# Antibody substitutions at the surface of a GIY-YIG nuclease

The binder, an antibody Fv, covers a surface of a gammaproteobacterial GIY-YIG nuclease family protein formed by an exposed strand, nearby helices and the N-terminal segment. All structures and binding effects described here are computed, not measured.

Target sequence: MTRRKANQYFHVYILVSQSAESVVKVGKANNLSRTRSLARMGYAGRHDWSHIASFPMNSNHEALALESLVIAKLSNQGYKLPRMSWTNLINGKPSYADECFSCSAEHAITVANEMASLIEQHI

Starting design: VH: EVQLVESGGDLVKPGGSLKLSCAASGFTFKAFHMSWVRQTPDKRLEWVATIRNKGNKTYYPDTVKGRFTISRDNAKNTLYLQMSSLKSEDTAMYYCTRVFGLSIGFIGPFDYWGQGTSVTVSS VL: NIMMTQSPSSLAVSAGEKVTMNCKSSQSLLDEVLDEDALAWYQQKPGQSPKLLIYWADKRHSGVPDRFTGSGSGTDFTLTISSVQTEDLAVYYCHQSLEADKITFGGGTKLEIK

Predicted structure:
Amino acid sequence: MTRRKANQYFHVYILVSQSAESVVKVGKANNLSRTRSLARMGYAGRHDWSHIASFPMNSNHEALALESLVIAKLSNQGYKLPRMSWTNLINGKPSYADECFSCSAEHAITVANEMASLIEQHI
Amino acid sequence: EVQLVESGGDLVKPGGSLKLSCAASGFTFKAFHMSWVRQTPDKRLEWVATIRNKGNKTYYPDTVKGRFTISRDNAKNTLYLQMSSLKSEDTAMYYCTRVFGLSIGFIGPFDYWGQGTSVTVSS
Amino acid sequence: NIMMTQSPSSLAVSAGEKVTMNCKSSQSLLDEVLDEDALAWYQQKPGQSPKLLIYWADKRHSGVPDRFTGSGSGTDFTLTISSVQTEDLAVYYCHQSLEADKITFGGGTKLEIK
């Protein structure tokens, strides 16, 4: 399967920010341009978010299930960072970041691949 | 410490066959797509083949399609390249590479390379 | 296939100088789904395997010194070394991976230290 048009799938994505110490974000979207949006907004106080993985899913339900499994696994392994307050630079409003993790990008990819395999096996 | 160790390079005559192996360690092999890249005597780099982490999809350039087969054994952490109908143009150093990132329809950059194994096709 | 053209083919500079090398693609490398330019830079020192320096056009791979900077977008890309060190003697390759079955490399730029 080659390239796909935007919005053909529901996606679970993994981003990394390496401006100081490495931080990984796990999220779900219908549109993968969120990397640039999050960087422009200053999500979690960071501007250098980059895409390192995505897992297209056939439904929003499957994407939510995968996202939840990855978050739960990384949290259970002790990587979940505390909720962070930050200011959205586009609209000036305060916000919070809850899906950030202190693990390496490689580890996040590994966990996400494992969780995706579990979903495929049961579905 | 990611390690990729290629083996099986040899001197073969045109029309011959050869099977290359790559032993992987230091990472979760089954979570990553893998590739072969070759460097010809004039130092040009040419992509040869890619296989997805599950082994369920393979990709080849037209120059080797139908002659080369990439495969993997995730239980043995080993990547293979079966080459047949070899031509003088296949003379190169063959590198085993790991693909950084995991997105369906997209093959990311090669973040780790082995030391290579030399293949010479000559009368 | 997407053609990748690197320039110059070689150059020589003194340690401490700034170096810029270019990579041009025959078509845009913007992946519209990922919103990233599918362009990477590799360094190959004499007698060694290539090593990833830059991915997504401007992201440094882990452990790459700050003096290496990738820039550009679309079809025109640049690798800059802000203050060349003697250990930077290498051939530098650009690489596009926009489509899984059409991966191509540039011809390389050889950097020598005077």

Numbering runs sequentially along each chain rather than following an antibody scheme. Binder residues are labelled VH or VL, and unlabelled residues belong to the target. Each design is compared with the working design, the best one so far.

## The VH loops and the strand edge

The first design combines VH Tyr59Lys, Leu102Arg and Ser103Thr, and its predicted effect is inconsequential. In CDR-H3, VH Arg102 keeps the backbone hydrogen bond with Ser54 and the packing on Phe55, while trading contact with Asn113 for a salt bridge to Glu120. VH Thr103 loses the serine's hydrogen bond to the Ser54 backbone, and VH Lys59 only grazes Met1. Gains and losses may cancel, and the starting design stays.

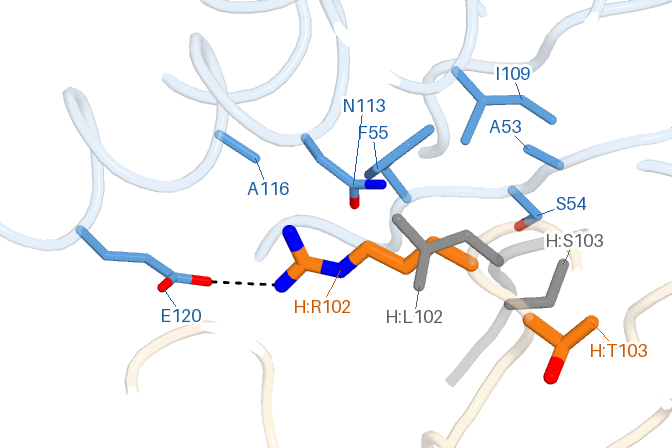
VH Leu102Arg and Ser103Thr near Ser54, Phe55 and Glu120, with old side chains gray, new ones orange and target residues blue. Dashes in these pictures mark polar contacts in a single prediction; a bond that most other predictions lack is treated as absent in the text.

With VH Arg98Ala, predicted affinity is far lower. This CDR-H3 arginine forms a salt bridge with Glu106 on a target helix. Alanine has neither the charge nor the reach to replace it, and the complex no longer settles into a reliable arrangement, suggesting that the pair anchors the binder.

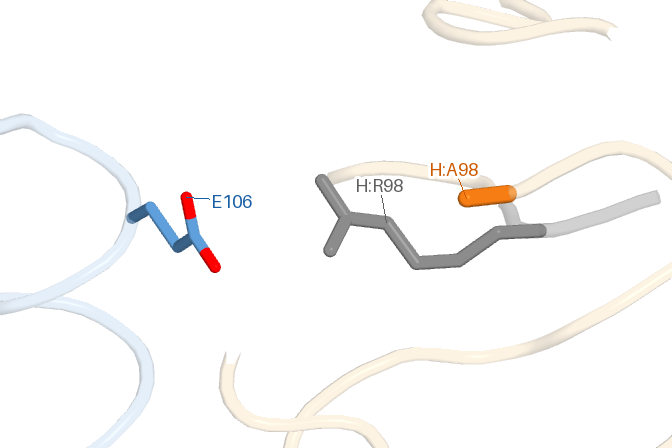
VH Arg98Ala beside Glu106.

Computationally, the design carrying VH Phe32Leu binds less favorably. The CDR-H1 phenylalanine rests on Ile109, whereas leucine makes no lasting contact, and VL Trp56 also loses its packing on His51. The broad ring probably fits this helix face in a way that a smaller, branched side chain cannot.

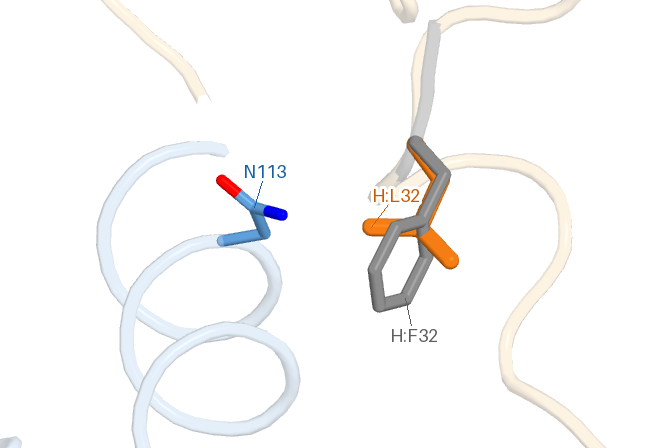
VH Phe32Leu near Asn113, with the old binder superimposed on the new pose.

For VH Gly101Arg with VL Leu30Thr, the binding outlook is likely neutral. The CDR-H3 glycine only brushes Ile52 and Ile109, while arginine packs against and hydrogen-bonds to Asn113 and pairs with Glu120. VL position 30 has no stable contact either way. The added contacts bring no predicted gain, perhaps because ordering a long, hydrated side chain has a cost.

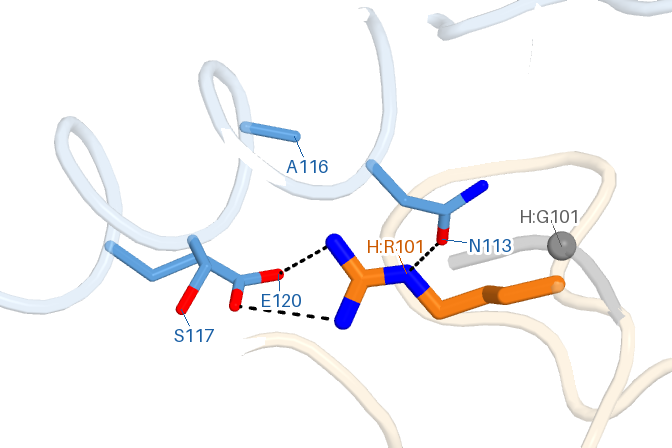
VH Gly101Arg with Asn113, Ala116, Ser117 and Glu120.

## CDR-L1, CDR-H3 and the N-terminal region

Combining VH Arg98Leu, VH Gly105Asn and VL Asp35Gln is predicted to be detrimental. Two salt bridges lose their binder partner: VH Arg98 to Glu106, and VL Asp35 to Arg36. VH Gly105 has no stable contact to lose. The new complex is too uncertain to interpret, and although the result agrees with a need for VH Arg98, it does not separate the substitutions.

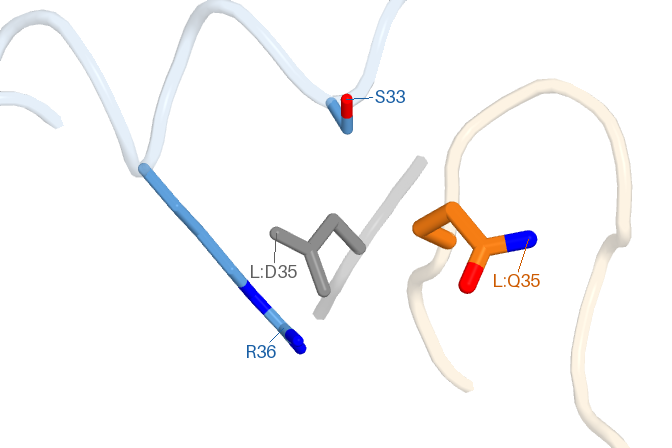
VL Asp35Gln beside Ser33 and Arg36.

With VL Val33Leu, predicted affinity is higher. The CDR-L1 valine packs on Lys5, whereas leucine packs on Tyr9 and forms a backbone hydrogen bond with Ser33. The larger hydrophobic side chain probably seats the loop better against this region. This becomes the working design.

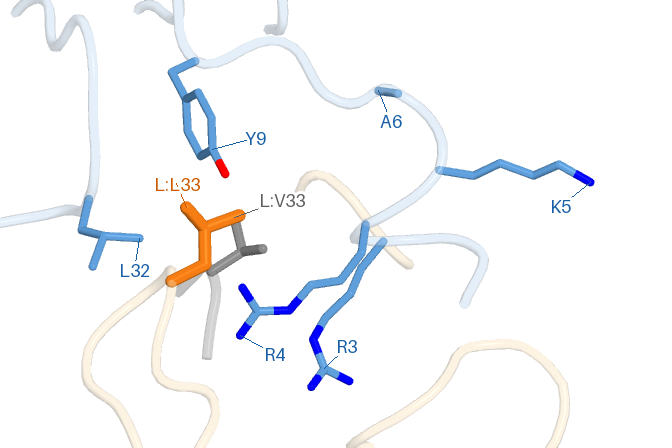
VL Val33Leu among Arg3, Lys5, Ala6, Tyr9 and Leu32.

The design that adds VH Phe100Tyr, Gly105Leu and Phe106Tyr binds far more favorably in the computation. VH Tyr100 retains the packing on Ile52 and Ala105. Where glycine barely reaches Arg3, VH Leu105 packs on Met1 and Ala6 and makes a backbone hydrogen bond to Arg3. VH Tyr106 packs on and hydrogen-bonds to His51, where phenylalanine has no stable contact.

Elsewhere, VH Ser103 gains a hydrogen bond to Ser54, VH Ile104 reaches Ile123 and VL Leu33 reaches Arg3, although VH Lys54 loses a salt bridge to Glu120. Broader coverage by CDR-H3 plausibly explains the gain, and all three substitutions are carried forward without individual credit.

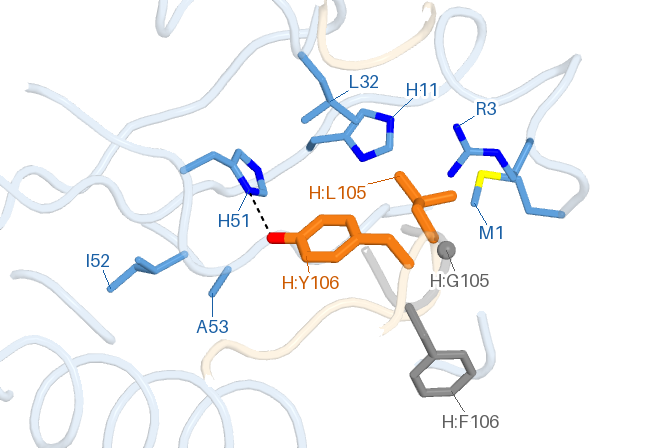
VH Gly105Leu and Phe106Tyr near Met1, Arg3, Leu32 and His51.

## Nonpolar contacts across the interface

For VH Leu102Met, VH Ile104Met and VL Lys59Asn together, the binding outlook is strongly negative. VH Leu102 makes backbone hydrogen bonds with Ile52 and Ser54 and packs on Phe55, Ile109 and Asn113, but methionine only skims Phe55 and Asn113. VH Met104 leaves Met1, Pro56 and Ile123 for Met57 and Glu120, and VL Asn59 loosens the contact with Ser50. The binder shifts, and losing the pairing with the strand probably outweighs a new salt bridge from VH Arg52 to Glu120.

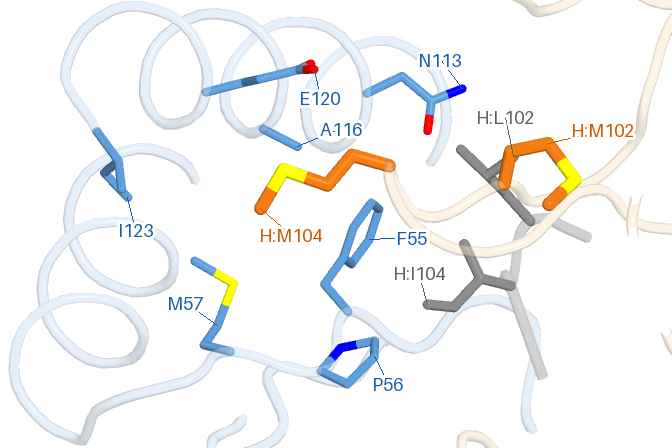
VH Leu102Met and Ile104Met near Phe55, Pro56, Met57 and Glu120.

Pairing VH Phe27Lys with VH Leu102Met is predicted to be detrimental. Here methionine preserves the backbone bonds and the packing on Phe55 and Ile109, losing only Asn113. VH Lys27 gives up a marginal contact with Glu106 and forms no salt bridge, while VH Thr28 moves from Thr110 to Glu106. Either a poorer fit at VH position 102 or a rearranged CDR-H1 could be responsible.

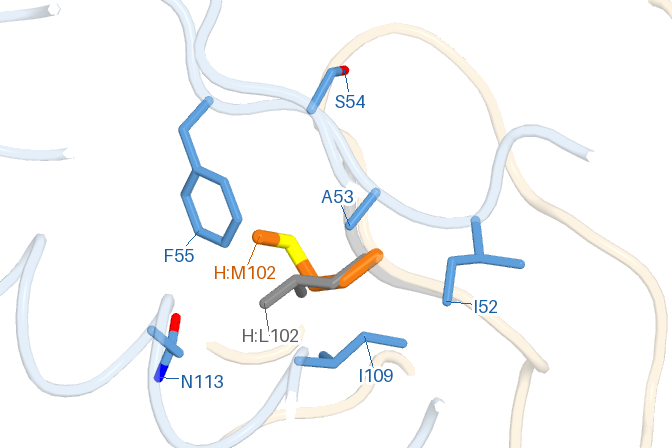
VH Leu102Met among Ile52, Ser54, Phe55, Ile109 and Asn113.

With VL Leu33Ile, predicted affinity is similar. Leucine now lies against Arg3, Ala6 and Leu32, and isoleucine covers the same residues while also making a backbone hydrogen bond with Ser33. Given the earlier result with valine, size appears to matter more than branching. The working design keeps leucine.

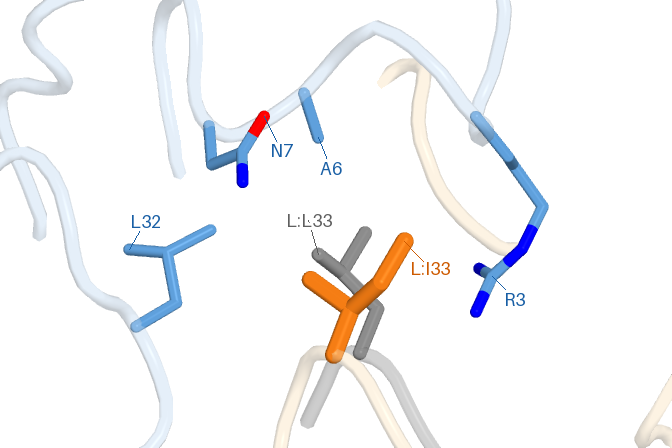
VL Leu33Ile among Arg3, Ala6, Asn7 and Leu32.

## CDR-H1 at the helix and CDR-L1 across the strand

Computationally, the design carrying VH Gly26Ala, VH Phe32Tyr and VL Asp31Glu binds far less favorably. VH position 26 stays at the fringe of Glu106. VH Tyr32 keeps Ile109 but loses the packing that phenylalanine now makes on Glu106. VL Glu31, despite its unchanged charge, loses the aspartate's salt bridge to Arg3, and the backbone bond from VH Leu105 to Arg3 also disappears. These conservative changes seem to disturb both ends of the interface, though their shares are unresolved.

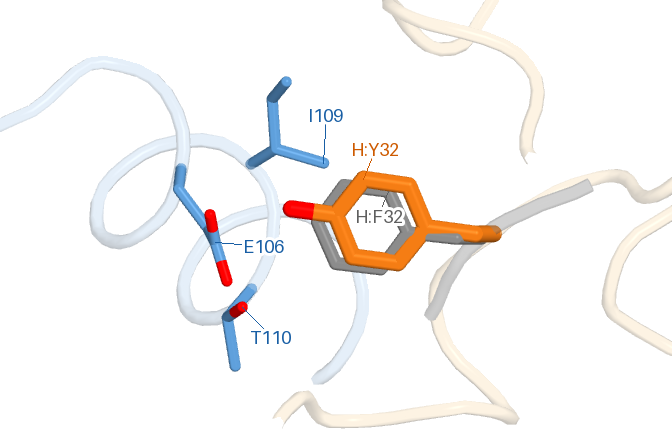
VH Phe32Tyr beside Glu106, Ile109 and Thr110.

For VH Phe27Tyr, VH Phe32Asp and VL Leu34Ile, the binding outlook is likely negative. VH Tyr27 makes no lasting contact, and VH Asp32 exchanges packing on Glu106 and Ile109 for a hydrogen bond to Asn113. VL Ile34 lies on Ser54 instead of Leu32 and His51. The binder adopts a different pose, so these contacts may reflect the move more than local preferences. Aspartate is nevertheless a poor chemical match for a nonpolar patch beside a glutamate.

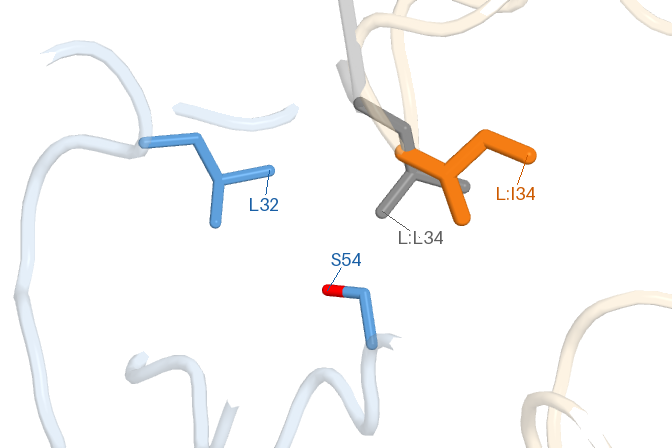
VL Leu34Ile with Leu32 and Ser54, with the old binder superimposed on the new pose.

## CDR-H3 along the strand and its neighbors

The combination of VH Leu102Arg, Ser103Asn and Tyr106Arg is predicted to be strongly detrimental. VH Arg102 loses the strand pairing and only grazes Phe55, and VH Arg106 abandons His51. VH Asn103 still hydrogen-bonds to Ser54, through the target backbone, and packs on Phe55 and Pro56, but the binder shifts and VH Tyr100 leaves Ile52. Because the first design tolerates VH Arg102, the loss probably depends on the accompanying substitutions or the altered loop.

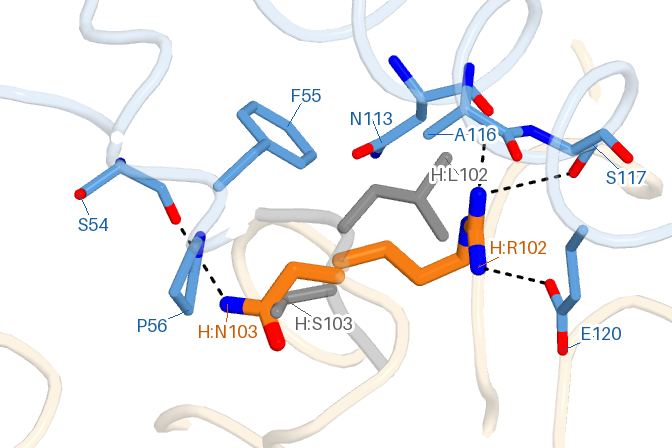
VH Leu102Arg and Ser103Asn near Ser54, Phe55 and Pro56, with the old binder superimposed on the new pose.

With VH Lys30Asn and Ile104Glu, predicted affinity is higher. Lysine only brushes Asn113, whereas VH Asn30 makes a backbone hydrogen bond to it. VH Glu104 keeps Pro56 but gives up Met1 and Ile123, and VH Lys54 regains its salt bridge to Glu120. The polar gains may outweigh the lost packing, although neither substitution is tested alone. Both enter the working design.

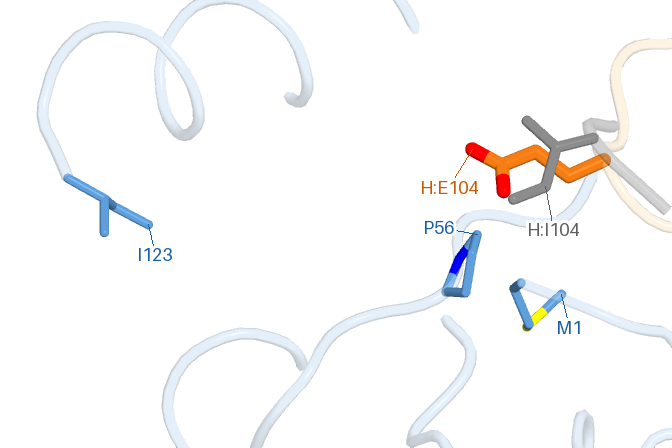
VH Ile104Glu near Met1, Pro56 and Ile123.

Computationally, the design carrying the reversions VH Glu104Ile and Leu105Gly binds less favorably. VH Ile104 retains Pro56, recovers Met1 and adds a backbone hydrogen bond to Ser54. Glycine, however, loses the leucine's packing on Met1, Ala6 and Leu32 and its backbone bond to Arg3, and VH Tyr106 detaches from His51. This suggests that leucine both fills space and steadies the loop, though the accompanying change may contribute.

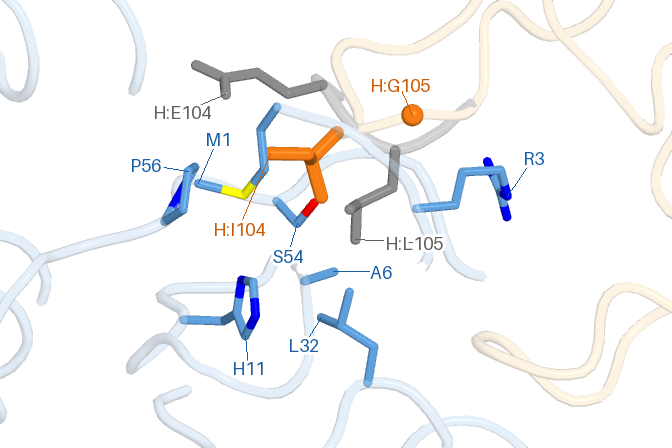
VH Glu104Ile and Leu105Gly near Met1, Arg3, Ala6, Leu32 and Pro56.

## What the target asks of a binder

The best design carries VH Lys30Asn, Phe100Tyr, Ile104Glu, Gly105Leu and Phe106Tyr, together with VL Val33Leu. Its interface is confidently modelled, and it is predicted to bind far better than the starting design.

Final design: VH: EVQLVESGGDLVKPGGSLKLSCAASGFTFNAFHMSWVRQTPDKRLEWVATIRNKGNKTYYPDTVKGRFTISRDNAKNTLYLQMSSLKSEDTAMYYCTRVYGLSELYIGPFDYWGQGTSVTVSS VL: NIMMTQSPSSLAVSAGEKVTMNCKSSQSLLDELLDEDALAWYQQKPGQSPKLLIYWADKRHSGVPDRFTGSGSGTDFTLTISSVQTEDLAVYYCHQSLEADKITFGGGTKLEIK

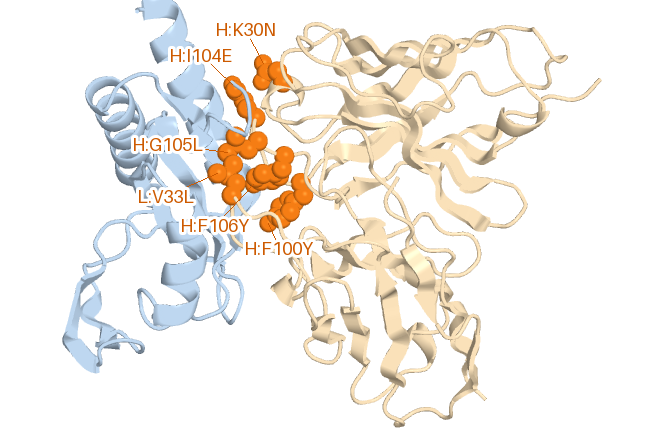
The final complex, with the target pale blue, the binder pale orange and side chains that differ from the start as orange spheres.

On the helix, the predictions favor arginine at VH 98 against Glu106 and phenylalanine at VH 32 against Ile109, the clearest preferences from single substitutions. Along the strand, they favor leucine at VH 102 with its backbone paired to Ile52 and Ser54, and tyrosines at VH 100 and 106 against Ile52 and His51. The patch around Ala6 and Leu32 suits leucine at VH 105 and leucine or isoleucine at VL 33.

With less direct support, they favor aspartates at VL 31 and 35 facing Arg3 and Arg36, and asparagine at VH 30 combined with glutamate at VH 104. They argue against removing the VH 98 charge, replacing the VH 32 phenylalanine, or pulling CDR-H3 away from the strand. A new salt bridge to Glu120 is not by itself a sign of better predicted binding.